Engineer: The target is a Roadblock/LAMTOR2 domain-containing protein from Neptunomonas, possibly just one domain of it: MSQILTKLDKLSGSECSVLFSGTKPIASSFPKDKLLYLKLGHQAFTLIFKQATKTNPDYDEAHIQIGHYRLMCYRVNDTSLFIALLPERSEIHKAQRVLRESRPLFIKMIAKLTQASDKLKPAN

The starting design is an 86-residue minibinder: MRRSDREYYEEWLRYAREERKNGNNVLIFILFPGDGEESDEELMLKLFKKLRKLFKKFLKKDKKAPVLFIFSSKGEEEEEEEEEEE

How does it sit?

Analyst: It has no reliable placement on the target. Every structure and outcome here is computed, and none comes from measurement.

Engineer: What about N24W/D40L/F55V, in a binder loop and the second helix, where no contacts are yet defined?

Analyst: The modelled interface deteriorates. There is still no dependable pose, so contacts cannot explain why.

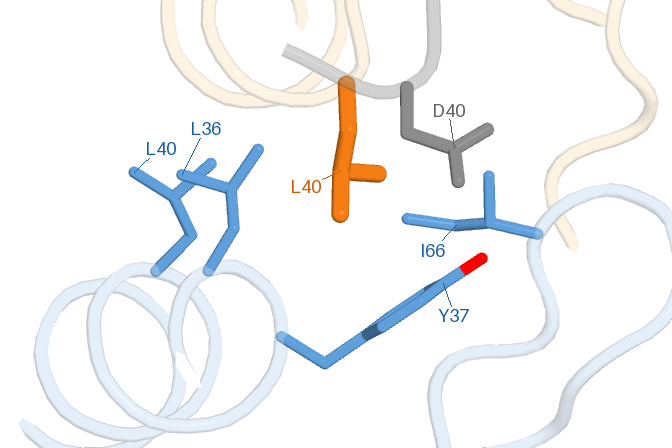
D40L near target Leu36, Tyr37, Leu40 and Ile66, with the old side chain gray, the new one orange and target residues blue. The close-ups each come from a single predicted structure, whose polar contacts are dashed; only those that persist from model to model count as bonds in the text.

Engineer: And N24R alone, in that loop?

Analyst: The modelled interface improves, making this the baseline. A pose emerges, with Arg24 forming salt bridges to target Asp60 and Glu61 and lying against target Arg100. The acidic pair probably outweighs that like charge.

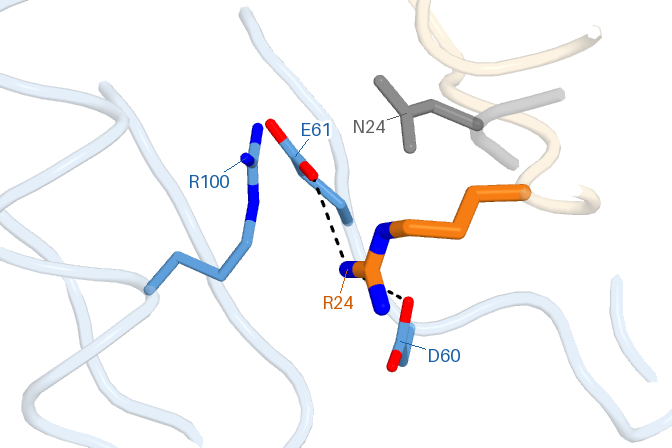
N24R with target Asp60, Glu61 and Arg100.

Engineer: R24A/F48I/P66Q replaces that arginine, a second-helix phenylalanine against target Gln43 and Ala44, and a proline grazing target Tyr59. What happens?

Analyst: The modelled interface deteriorates and the pose becomes uncertain. Losing the salt bridges may contribute, though three mutations arrive together.

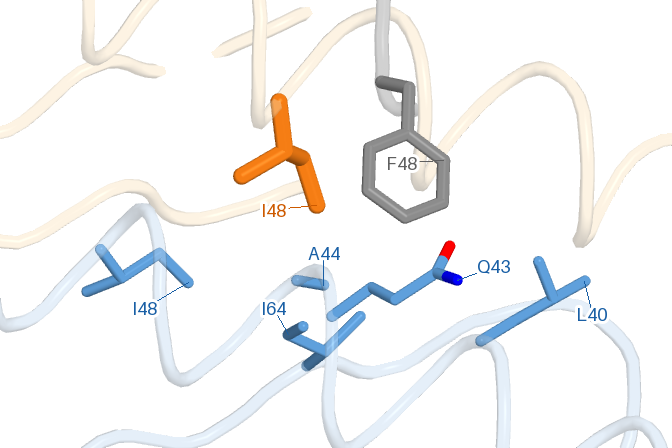
F48I overlaid on the earlier pose, near target Gln43, Ala44 and Ile48.

Engineer: Take Y15T/L27R/L51Q. First-helix Tyr15 hydrogen-bonds to target Glu61 and contacts Ile92, His93 and Gln96. First-strand Leu27 pairs with the target's strand and touches its Tyr59 and Ala62, while second-helix Leu51 meets target Ile48.

Analyst: The modelled interface deteriorates sharply, leaving no settled pose. Making three packing residues more polar plausibly costs hydrophobic contact.

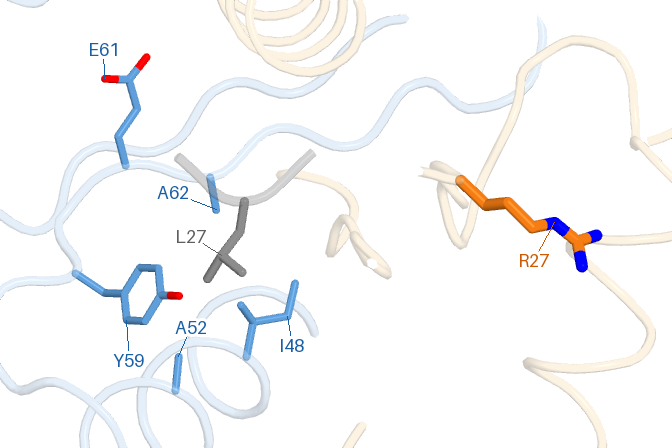
L27R overlaid on the earlier pose, near target Tyr59, Glu61 and Ala62.

Engineer: What does Y15D do to that tyrosine's site beside target Glu61?

Analyst: Here the modelled interface deteriorates, with no trustworthy placement. Aspartate lacks the ring and may repel the glutamate.

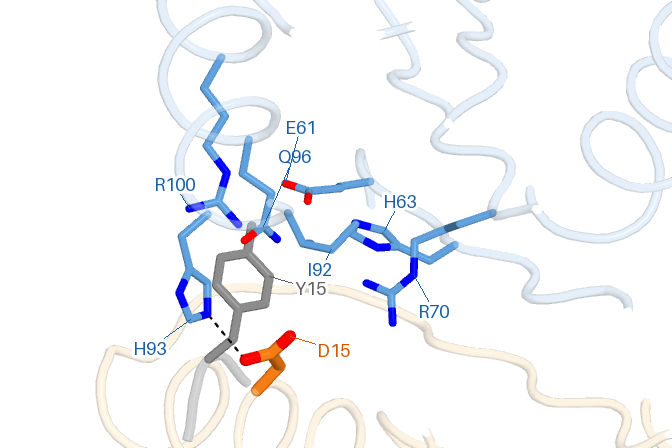
Y15D with target Glu61, Ile92, His93 and Gln96.

Engineer: And L51M, at the leucine against target Ile48?

Analyst: It makes the modelled interface deteriorate, and the pose is lost. Both residues are hydrophobic, so leucine's branched shape may matter.

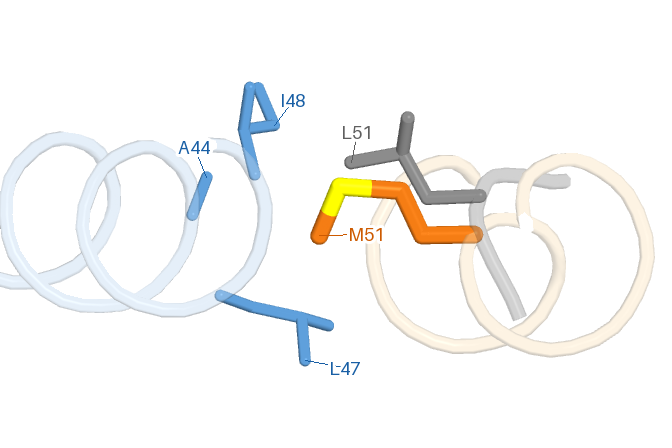
L51M with target Ala44, Leu47 and Ile48.

Engineer: How about R24N/E41Y/A65F? Besides the salt-bridging arginine, it changes second-helix Glu41, against target Leu36, and loop Ala65, against target Tyr59.

Analyst: The modelled interface deteriorates, without a clear pose. Restoring the starting asparagine could explain that, but its effect isn't isolated.

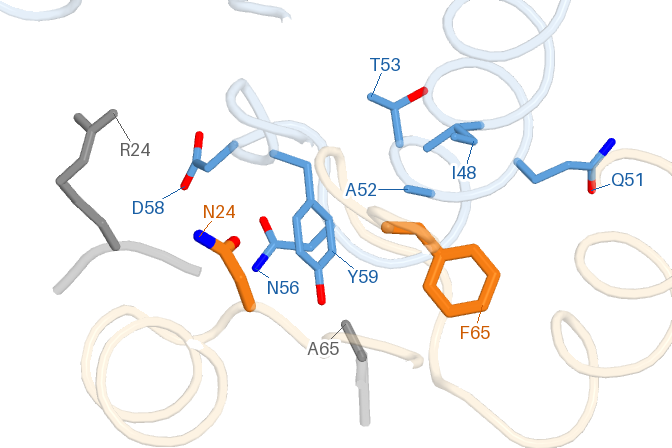
R24N and A65F overlaid on the earlier pose, with target Asn56, Asp58 and Tyr59.

Engineer: Binder loop residue Lys63 only brushes target Thr55. What comes of K63F?

Analyst: The modelled interface improves greatly, giving a new baseline. Phe63 hydrogen-bonds to Thr55 through backbone. Farther away, binder Tyr8 and Trp12 gain hydrogen bonds to target Glu88 and Gln65, and binder Glu11 gains a salt bridge to target Arg70, although some contacts disappear. The binder may settle differently overall, since the local bond doesn't explain the ring's benefit.

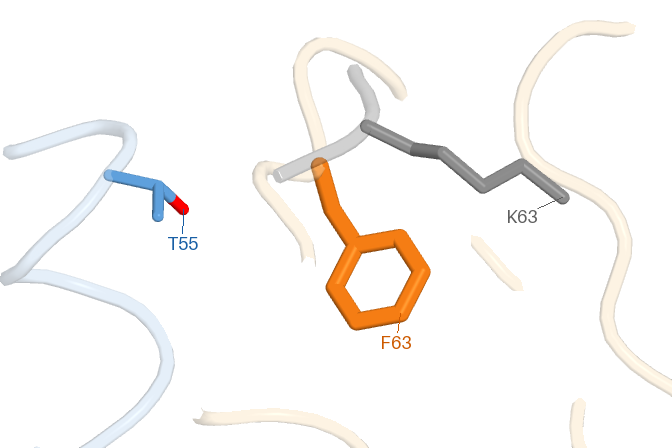
K63F with target Thr55.

Engineer: Consider Y15F. The tyrosine still bonds to target Glu61 and now also touches His63.

Analyst: The modelled interface deteriorates markedly. Phenylalanine keeps the packing against target His63, Ile92, His93 and Gln96, but loses the Glu61 bond. This suggests the hydroxyl matters, and that a ring alone is insufficient.

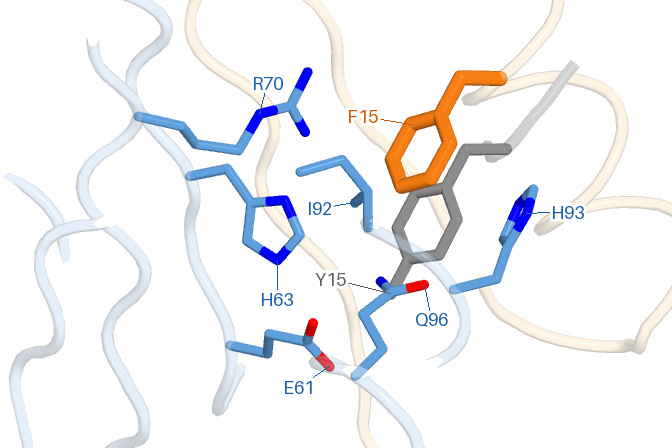
Y15F with target Glu61, His63, Ile92, His93 and Gln96.

Engineer: What about F48M/A65G/L68I? Phe48 lies against target Gln43 and Ala44, Ala65 has a backbone hydrogen bond with target Tyr59, and second-strand Leu68 has no persistent partner.

Analyst: The modelled interface improves substantially, and all three mutations join the baseline. Those positions keep the same contacts, while binder Tyr8 gains packing on target Gly67 and His68 and a few other contacts shift. The cause is unclear, and no single mutation earns the credit.

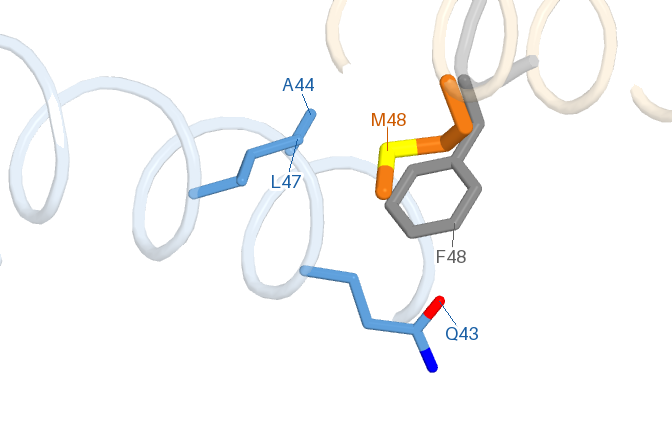
F48M with target Gln43, Ala44 and Leu47.

Engineer: And I28F, where the binder's first strand touches target His63?

Analyst: The modelled interface deteriorates badly. Phe28 still meets His63, but binder Tyr8 leaves target Gly67 and His68, and the salt bridge to target Arg70 breaks. The bulkier ring may displace the first helix.

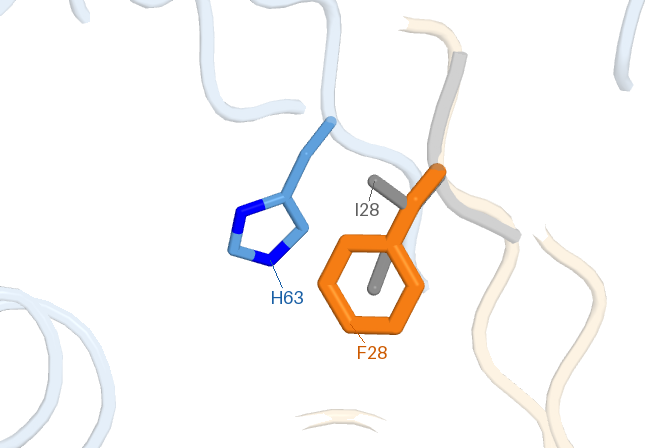
I28F with target His63.

Engineer: Met48 rests against target Gln43 and Ala44. How does M48V fare?

Analyst: With valine, the modelled interface deteriorates. Only Ala44 remains in contact there, so the shorter side chain probably lacks the reach that methionine and phenylalanine share.

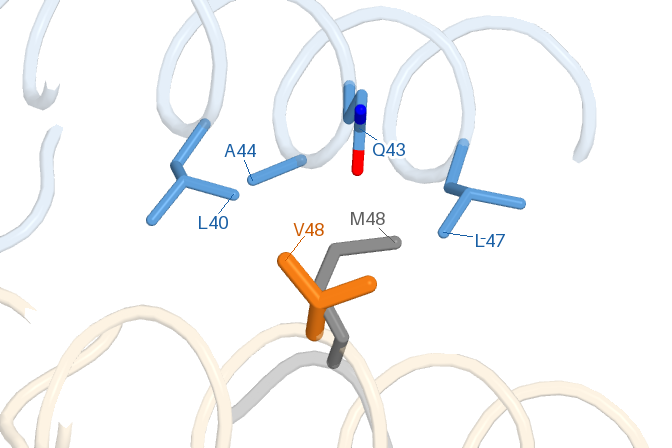
M48V with target Gln43, Ala44 and Leu47.

Engineer: Take L27P/F29V/I30K in the first strand. Leu27 and Phe29 pair with the backbone of target Glu61, His63 and Gln65, and the three side chains touch target Tyr59, Ile48 and Gln65, respectively.

Analyst: The modelled interface deteriorates severely, and no reliable pose survives. Proline lacks a backbone NH and could disrupt strand pairing, though the other mutations may also contribute.

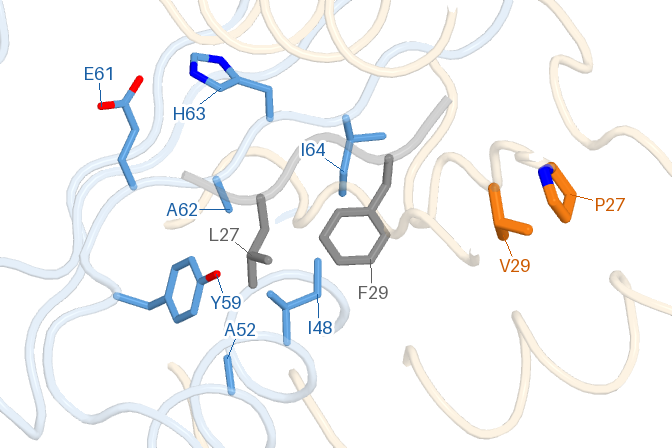
L27P and F29V overlaid on the earlier pose, with target Ile48, Tyr59, Glu61 and His63.

Engineer: What does F29Y do, at that strand-paired residue against target Ile48?

Analyst: The modelled interface deteriorates steeply as the pose shifts. Tyr29 touches target His63 instead, losing Ile48 and its backbone pairing. A hydroxyl probably suits this hydrophobic site poorly.

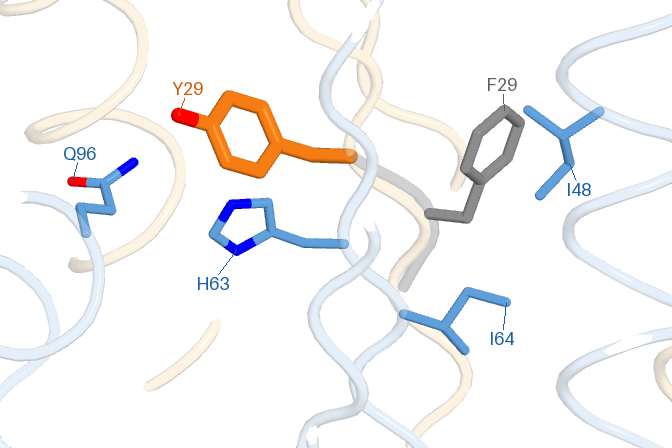
F29Y with target Ile48, His63 and Ile64.

Engineer: And G65E, at the loop glycine with a backbone bond to target Tyr59?

Analyst: There the modelled interface deteriorates considerably. Glu65 holds no lasting target contact. Alanine and glycine both make the bond, so this position likely prefers a small, uncharged residue.

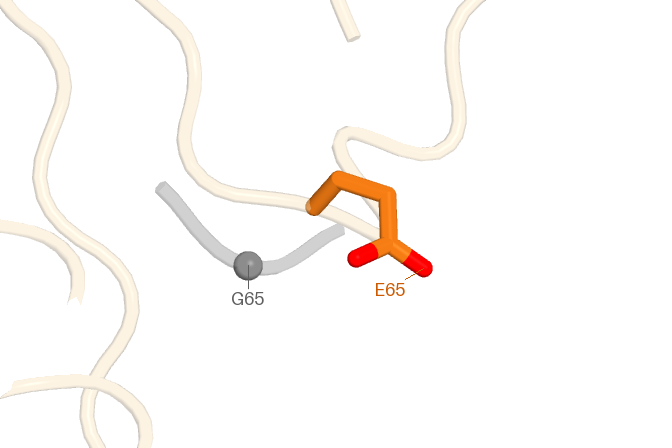
G65E, with the old binder overlaid on the new pose and no target residue near enough to draw.

Engineer: What about R3A? This loop arginine has a backbone hydrogen bond with target Glu88, touches Arg89 and sits near the positive charges of both Arg89 and Arg70.

Analyst: The modelled interface is essentially unchanged, so the baseline keeps Arg3. Alanine makes no steady contact, and relief from repulsion may offset that loss.

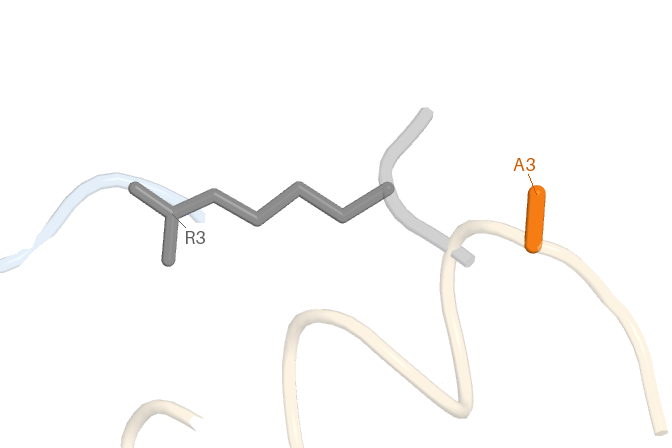
R3A, with the old binder overlaid on the new pose and no target residue within drawing range.

Engineer: Which design comes out best?

Analyst: The N24R/F48M/K63F/A65G/L68I mutant, whose confidently predicted interface is far better than the start's: MRRSDREYYEEWLRYAREERKNGRNVLIFILFPGDGEESDEELMLKLMKKLRKLFKKFLKKDFKGPVIFIFSSKGEEEEEEEEEEE

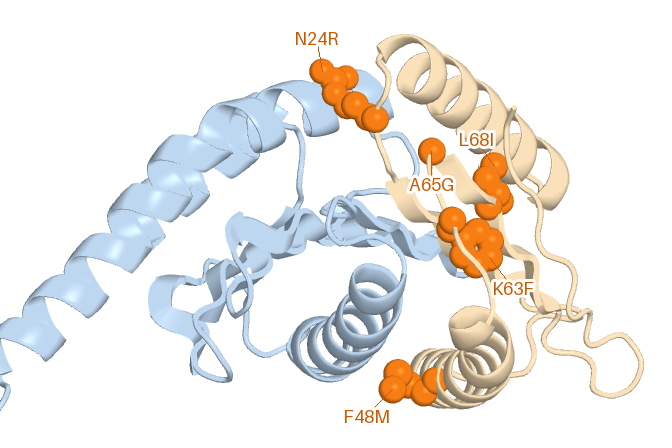
The final complex, with the target pale blue, the binder pale orange and the changed side chains as orange spheres.

Engineer: What does this target want from a binder?

Analyst: The predictions favor a strand pairing with the target's backbone from Glu61 to Gly67, carrying binder Leu27, Ile28, Phe29 and Leu31. On one side, they favor Tyr15, with its hydroxyl reaching target Glu61, supported by the polar contacts of binder Tyr8, Glu11 and Trp12. On the other, binder Met48 and Leu51 supply hydrophobic cover around target Ala44 and Ile48.

In the binder's loops, they favor Phe63 and a small residue at 65, both near target Tyr59. Arg24 helps establish the pose, although its salt bridges are absent from the final model, and Arg3 appears dispensable. They argue against losing the hydroxyl at binder position 15 or adding one at 29, a ring at 28, valine at 48, methionine at 51, glutamate at 65 and, less certainly, proline in the pairing strand.